The starting design is a 90-residue minibinder directed at molybdenum cofactor guanylyltransferase from Methanosarcinales.

Target sequence: MDALIMAGGLAQRLGRVEKSCIDLNGRPLISYIIEALAGAKGIGRIFVSVTEATPKTKDLIENTYDNISVIVAKEGNYVQDMIMSIIDAKITGPVMVVMCDIPLVESDIIDDVIEKYNVCEEPALSVYVPIAICKKIGIRPDTVFHKNTKLIVPTGINILDATDIYNEQPDYNYIVDDPRLAMNVNTAEDLEKCRKMVEAGTFMPENEKHDAFVCRD

Starting binder sequence: HYFFRSSEDEDSDGQVIEPGAEQLARALKKIMNSGDNSAEDLKAFLDELVEYVEWFPNLFETVEDLAEEVENEEFKAILRDALERIKAKQ

Modelled complex:
Amino acid sequence: MDALIMAGGLAQRLGRVEKSCIDLNGRPLISYIIEALAGAKGIGRIFVSVTEATPKTKDLIENTYDNISVIVAKEGNYVQDMIMSIIDAKITGPVMVVMCDIPLVESDIIDDVIEKYNVCEEPALSVYVPIAICKKIGIRPDTVFHKNTKLIVPTGINILDATDIYNEQPDYNYIVDDPRLAMNVNTAEDLEKCRKMVEAGTFMPENEKHDAFVCRD
Amino acid sequence: HYFFRSSEDEDSDGQVIEPGAEQLARALKKIMNSGDNSAEDLKAFLDELVEYVEWFPNLFETVEDLAEEVENEEFKAILRDALERIKAKQ
Repeated sequence: MDALIMAGGLAQRLGRVEKSCIDLNGRPLISYIIEALAGAKGIGRIFVSVTEATPKTKDLIENTYDNISVIVAKEGNYVQDMIMSIIDAKITGPVMVVMCDIPLVESDIIDDVIEKYNVCEEPALSVYVPIAICKKIGIRPDTVFHKNTKLIVPTGINILDATDIYNEQPDYNYIVDDPRLAMNVNTAEDLEKCRKMVEAGTFMPENEKHDAFVCRD
Repeated sequence: HYFFRSSEDEDSDGQVIEPGAEQLARALKKIMNSGDNSAEDLKAFLDELVEYVEWFPNLFETVEDLAEEVENEEFKAILRDALERIKAKQ
């Protein structure tokens, strides 16, 4: 499955810098999701979508990775930039579209999402976490949806059918009870929490396995 | 936010946090109009919202206005119970 990283955004609450280039434990923020995708068994080609607002991100990817293609989008909104990037990349099957600001996502999550998509009837899939995980780790979500009277938070991981990209696609709402999916880096507080979790060496502390981030009714 | 869906999700009840009271009211009204289990679903959704009330600063005002607007006595009672539970958390 090809992957597209959406990396055209500025960090509005972090001094309007290019979000992908923010330092997290000595590495650019985008490098974490790139390594998760590259390490996943189900991922093929990796593309990065940038804009004219994110020239440092373009240079970073081109200078750091030989096997990642950069696409410069010019439409100025997220959905249009995504569609243009998929067309320019000549992606013709399912595509995993991910945000650049999810540094705790690992390859096992990427492969789990792909396996779920492969058994779904829907042409698209959207990944969510229960809102309870956001509260447990102390991250305020920017966007919340409700489904079957439960509050769920989009993770920035989606799978789309590139062959029908101009049309609205029915999607499976995949709710995954994993705290690694709940961190979108938007504030200095998010970044500091992220730094501590990365320093721990794993993003699933053993003392939390039994408390299970599982949202109970 | 859906990347391949238009504005409102026809097959999803998704709503953006931190919209004004109007968007919260619209979500609650949609549940009240949802058919056979609407009262049970309203209560369950309000239970969820009250649990995370610190992230819904407009929740109290929205539920208060709906409780005055709604004529169905069962819905009104559910909405008023939610107001008391919000007060108890503050």

All structures and binding effects here are predictions, and no binder has been made or tested.

The binder docks mainly through its second helix. Its Ala44 and Phe45 rest on the target's Thr149, while Glu48 hydrogen-bonds to the backbone of the target's Leu151. Further along, Tyr52 and Trp55 cover the target helix bearing Ile131 and Lys135, and Glu51 and Glu54 form salt bridges with that lysine. The binder's long N-terminal loop adds scattered contacts.

## Positions 48 and 51

Carrying phenylalanine in place of Glu48 and tryptophan in place of Glu51, the modelled complex appears far less stable than the starting design's. No reliable pose emerges. Aromatic rings cannot reproduce the glutamates' side-chain bonds to the target's Leu151 backbone and Lys135, a likely cause, although the two replacements cannot be separated.

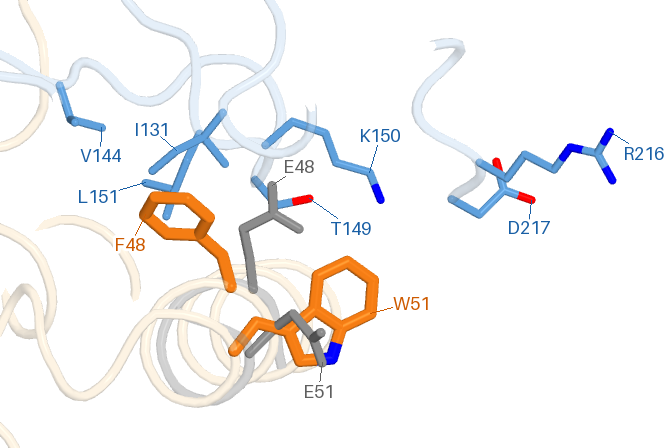
Phe48 and Trp51 laid onto the earlier pose near the target's Ile131, Lys150 and Leu151, with old side chains gray, new ones orange and target residues blue. Each close-up shows one of several predicted models, with close polar atoms joined by dashes; the description keeps to bonds found in a majority of the models.

## Positions 4 and 14

With asparagine in place of Phe4 and leucine in place of Gly14, we'd expect binding on par with the running best, still the starting design. Position 4 trades packing on the target's Leu160 for a hydrogen bond to its Tyr128, and Leu14 settles against Tyr128 and Phe145. Gains and losses may cancel.

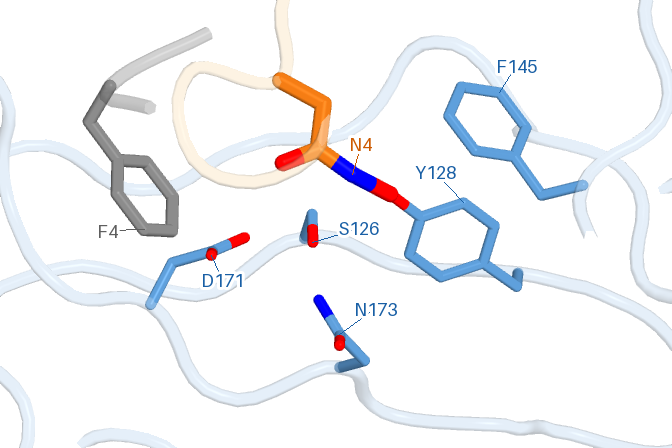
Asparagine in place of Phe4 near the target's Tyr128 and Phe145, with the old binder laid onto the new pose.

## Positions 13, 18 and 56

With asparagine in place of Asp13, aspartate in place of Glu18 and tyrosine in place of Phe56, the predicted interaction is greatly weakened. The binder shifts, and these positions lose their respective contacts with the target's His146, Arg140 and Leu151. Three modest chemical changes thus undo three contacts, with no single culprit evident.

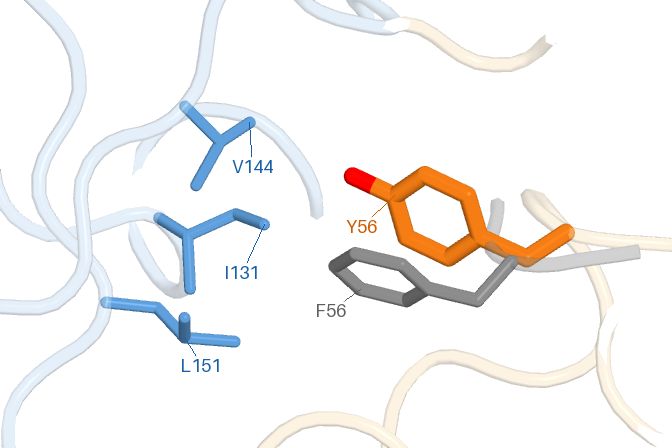
Tyrosine in place of Phe56, with the target's Ile131, Val144 and Leu151.

## Positions 18 and 55

The mutant with histidine in place of Glu18 and phenylalanine in place of Trp55 roughly keeps its predicted affinity. Despite a shifted pose, Phe55 covers the same target residues as tryptophan: Ile131, Cys134, Lys135, Arg140 and Pro141. A smaller ring apparently suffices. His18 gives up the salt bridge to the target's Arg140 and lies against its Thr143.

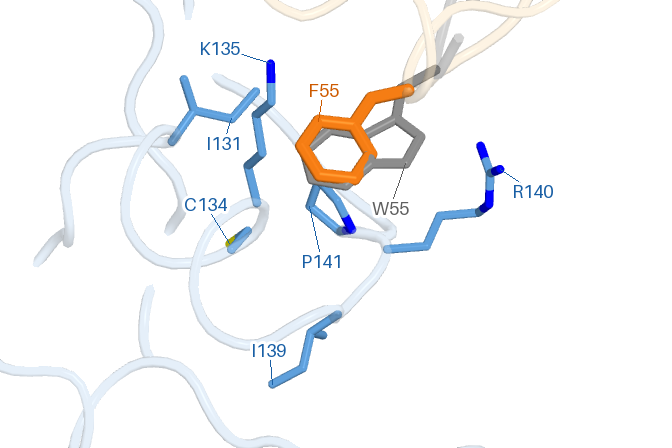
Phenylalanine in place of Trp55, with the target's Ile131, Cys134, Lys135, Arg140 and Pro141.

## Positions 2, 11 and 54

On this prediction, arginine in place of Tyr2, glutamate in place of Asp11 and aspartate in place of Glu54 would make binding little different. The first two positions had scant contact to lose. In the shifted pose, the shorter Asp54 no longer pairs with the target's Lys135, suggesting that this salt bridge is dispensable.

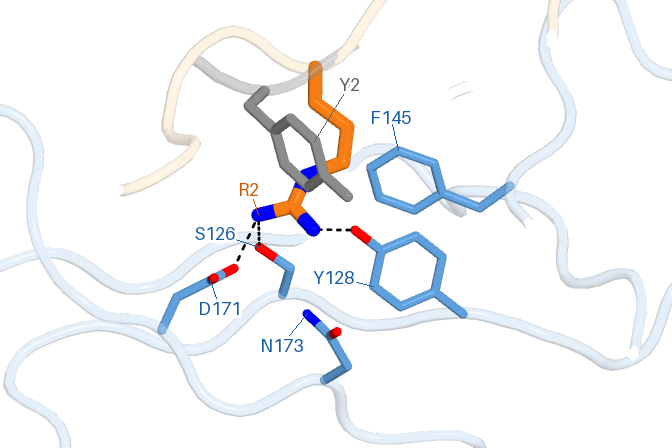
Arginine in place of Tyr2, with the target's Tyr128, Phe145 and Asp171.

## Positions 15 and 18

Carrying asparagine in place of Gln15 and tryptophan in place of Glu18, the modelled complex appears about as stable as the running best. The pose moves, Asn15 loses a marginal contact, and Trp18 leans on the target's Val144. Again, the salt bridge to the target's Arg140 seems expendable.

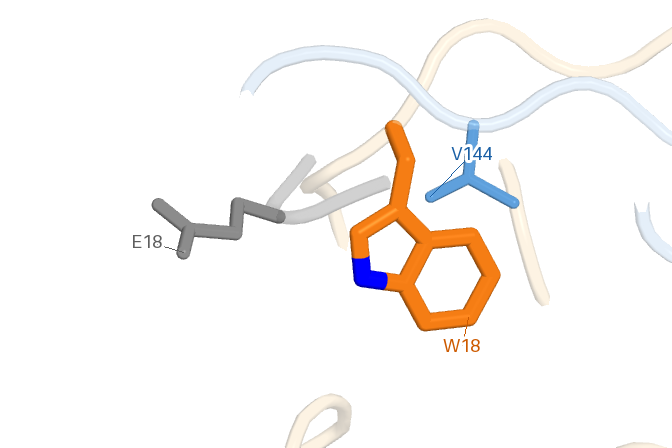
Tryptophan in place of Glu18 beside the target's Val144, with the old binder laid onto the new pose.

## Positions 48 and 54

For the mutant with methionine in place of both Glu48 and Glu54, we'd expect much weaker binding. Met48 still touches the target's Leu151 but loses the backbone hydrogen bond, and the helix's contacts with the target's Thr149 disappear. Met54 makes no lasting contact. Since losing the salt bridge at 54 was tolerated earlier, Glu48 is probably the greater loss.

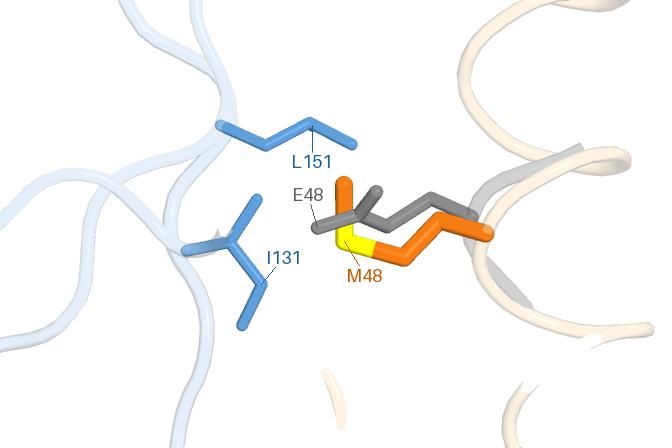
Methionine in place of Glu48 near the target's Ile131 and Leu151, with the old binder laid onto the new pose.

## Positions 2, 12 and 56

With proline in place of Tyr2, valine in place of Ser12 and leucine in place of Phe56, the predicted interaction is strengthened, and this mutant becomes the running best. Pro2 and Val12 make no lasting contact, and Leu56 only grazes the target's Leu151. The benefit may come from a changed pose, which brings the binder's Ala27 onto the target's His146 and its Tyr52 onto Leu151.

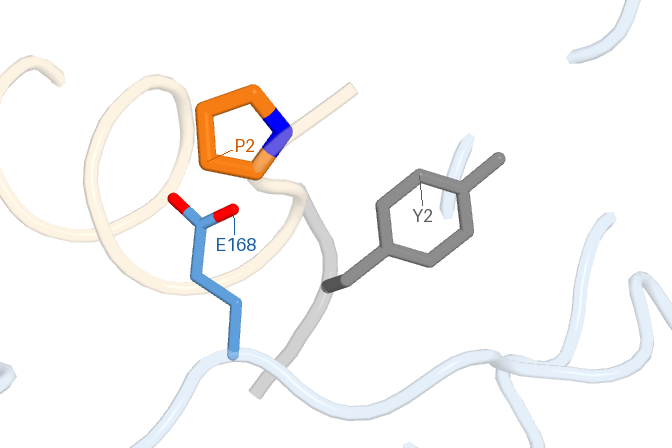
Proline in place of Tyr2 near the target's Glu168, with the old binder laid onto the new pose.

## Positions 1, 8 and 55

The mutant with phenylalanine in place of His1, isoleucine in place of Glu8 and glutamate in place of Trp55 loses much of its predicted affinity. The complex cannot be modelled with confidence. Positions 1 and 8 had no stable contacts, so suspicion falls on Glu55, which offers a charge where a ring covered the target's nonpolar Ile131, Cys134 and Pro141.

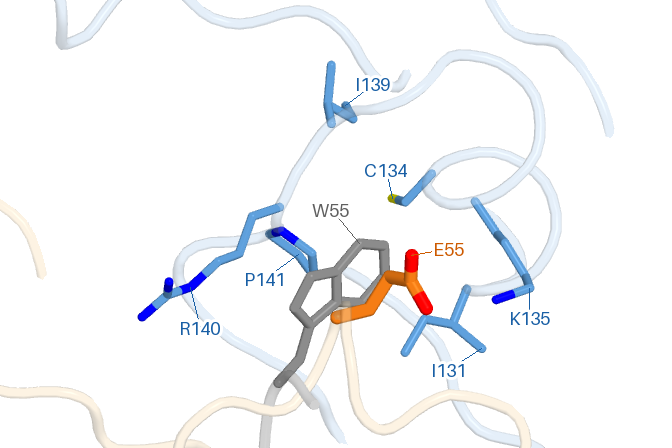
Glutamate in place of Trp55, with the target's Ile131, Cys134, Lys135 and Pro141.

## Positions 15, 16 and 52

On this prediction, valine in place of Gln15, asparagine in place of Val16 and asparagine in place of Tyr52 would make binding weaker. The binder repositions, and both loop replacements form backbone hydrogen bonds with the target's Val144. However, the small, polar Asn52 misses the target's Ala132 and Lys135, and the binder's Ala27 leaves His146. The lost packing may outweigh the new bonds.

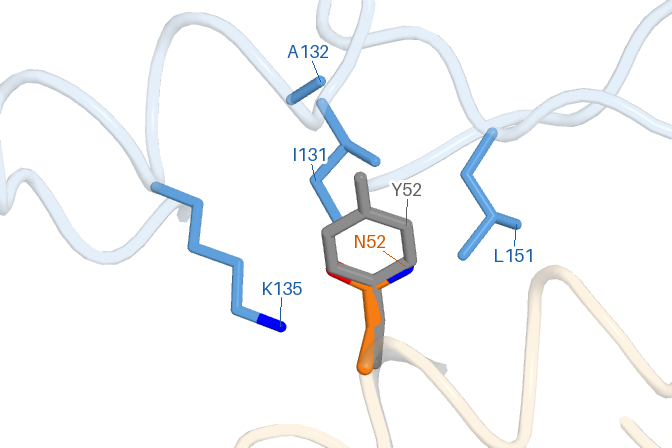
Asparagine in place of Tyr52, with the target's Ile131, Ala132, Lys135 and Leu151.

## Positions 3, 16 and 55

Carrying tyrosine in place of Phe3, lysine in place of Val16 and phenylalanine in place of Trp55, the modelled complex appears more stable, and all three are carried forward. In a shifted pose, Tyr3 moves from the target's Ser126 and Asn158 to its hydrophobic Val79, Met82 and Leu160, and the binder's Arg5 gains a salt bridge to the target's Glu168. Phe55 preserves tryptophan's contacts and Lys16 has no stable partner, so the N-terminal contacts are a plausible source of the gain.

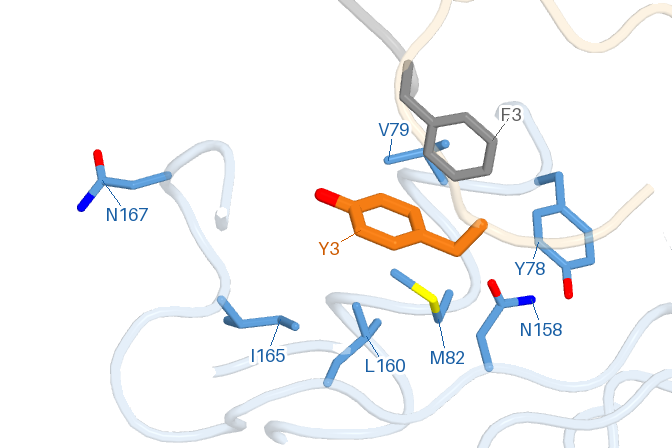
Tyrosine in place of Phe3 near the target's Val79, Met82 and Leu160, with the old binder laid onto the new pose.

## Positions 27, 54 and 55

With lysine in place of Ala27, arginine in place of Glu54 and methionine in place of Phe55, we'd expect binding far weaker than the running best's. No dependable pose is found. Lys27 might crowd the target's His146, Arg54 might repel its Lys135 and Arg140, and Met55 lacks a flat ring for its Ile131 patch. Any of these could be responsible.

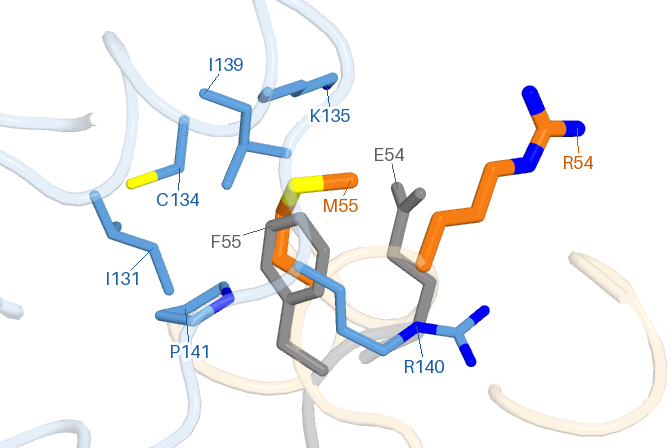
Methionine in place of Phe55 and arginine in place of Glu54, with the target's Ile131, Lys135, Arg140 and Pro141.

## Positions 5, 51 and 56

With lysine in place of Arg5, alanine in place of Glu51 and phenylalanine in place of Leu56, the predicted interaction is weakened. Salt bridges to the target's Glu168 and Lys135 both vanish. Phe56 packs more widely than leucine, against the target's Ile131, Val144 and Leu151, but the binder's Ala27 loses His146 and its Tyr52 loses Leu151. The extra bulk apparently fails to compensate.

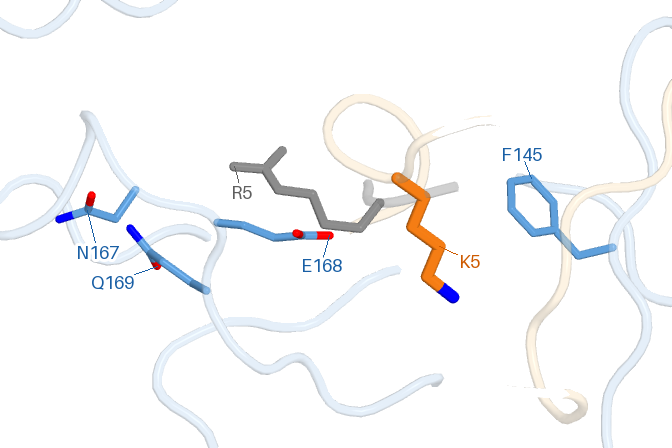
Lysine in place of Arg5, with the target's Asn167, Glu168 and Gln169.

## Positions 6 and 14

The mutant with alanine in place of Ser6 and glutamate in place of Gly14 gains predicted affinity and becomes the running best. Neither position had a stable contact before. Ala6 now brushes the target's loop around Glu168, and Glu14 hydrogen-bonds through its backbone to the target's His146. The binder's loop may be better seated, though nothing points to a role for the new charge.

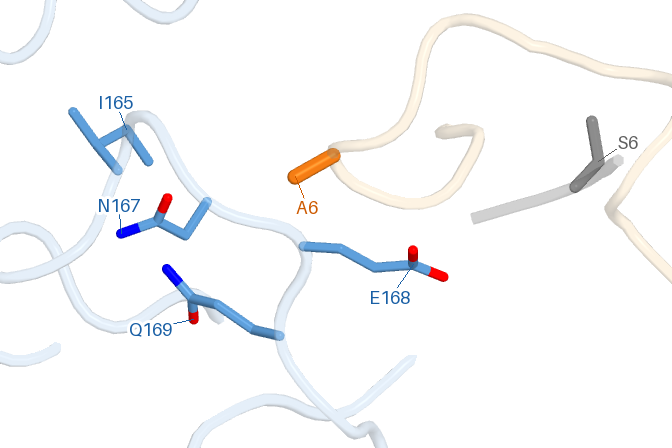
Alanine in place of Ser6 near the target's Ile165, Asn167 and Glu168, with the old binder laid onto the new pose.

## Positions 17, 36 and 52

On this prediction, leucine in place of Ile17, lysine in place of Asp36 and asparagine in place of Tyr52 would weaken binding. As the pose shifts, Leu17 loses isoleucine's backbone pairing with the target's Val144 and its packing on Leu151. Asn52 again falls short of the target's Ala132 and Lys135. Position 36 has no lasting contact either way, so the other two are likelier causes.

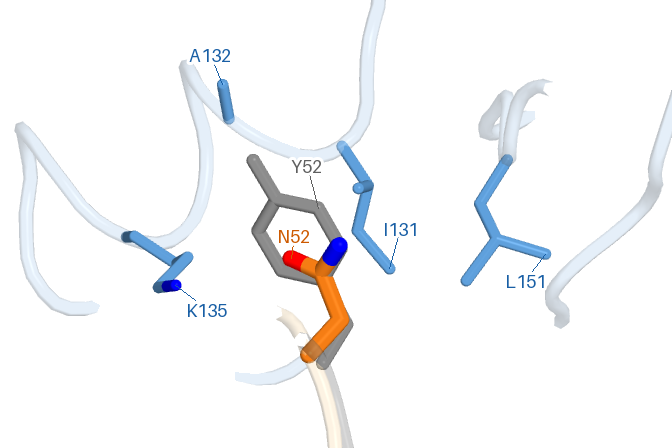
Asparagine in place of Tyr52, with the target's Ile131, Ala132, Lys135 and Leu151.

## Positions 13, 15 and 17

Carrying phenylalanine in place of Asp13, valine in place of Gln15 and leucine in place of Ile17, the modelled complex appears far less stable than the running best. The loop slips by two residues: backbone bonds to the target's His146 and Val144 pass from positions 15 and 17 to 13 and 15. Gln15's hydrogen bond to the target's Asn173 is lost, and Leu17 lands on the target's acidic Asp142, probably a poor exchange for isoleucine's hydrophobic seat.

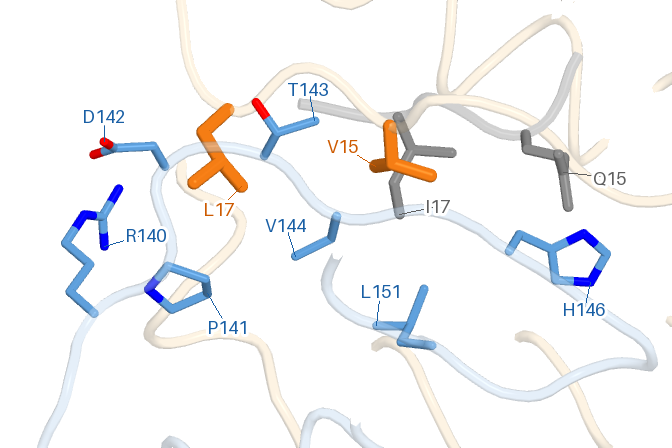
Leucine in place of Ile17 and valine in place of Gln15 near the target's Asp142, Val144 and His146, with the old binder laid onto the new pose.

## The final design and the target's preferences

The best design overall carries Pro2, Tyr3, Ala6, Val12, Glu14, Lys16, Phe55 and Leu56. It is predicted to bind far more strongly than the starting design, with a confidently modelled interface.

Final binder sequence: HPYFRASEDEDVDEQKIEPGAEQLARALKKIMNSGDNSAEDLKAFLDELVEYVEFLPNLFETVEDLAEEVENEEFKAILRDALERIKAKQ

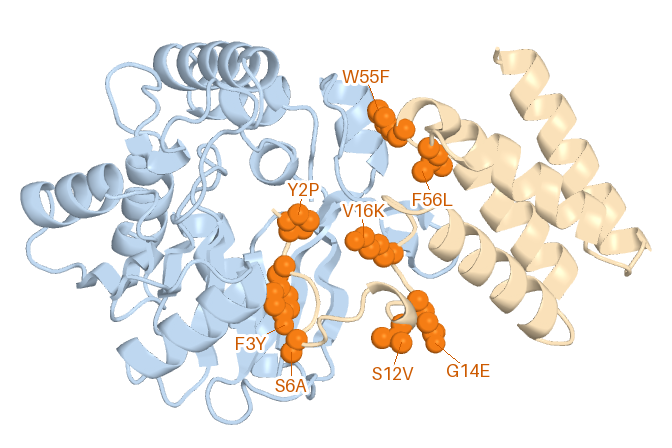
The whole final complex, with the target pale blue, the binder pale orange and side chains that differ from the start as orange spheres.

The predictions favor a helix with glutamate at binder position 48, bonded to the target's Leu151 backbone and Lys150, tyrosine at 52, and tryptophan or phenylalanine at 55 over the target's Ile131, Cys134 and Pro141. Glu51 supplies a complementary charge for the target's Lys135, while the salt bridge from Glu54 seems optional.

They also favor a loop that pairs backbone to backbone with the target's Val144 and His146, using Gln15 and the β-branched Ile17, with a small Ala27 packed on that histidine. Position 18 tolerates quite different side chains.

The models disfavor nonpolar residues at 48, nonaromatic ones at 52 or 55, leucine at 17 and possibly a positive charge at 54. Because every mutant combines replacements, these preferences remain inferences.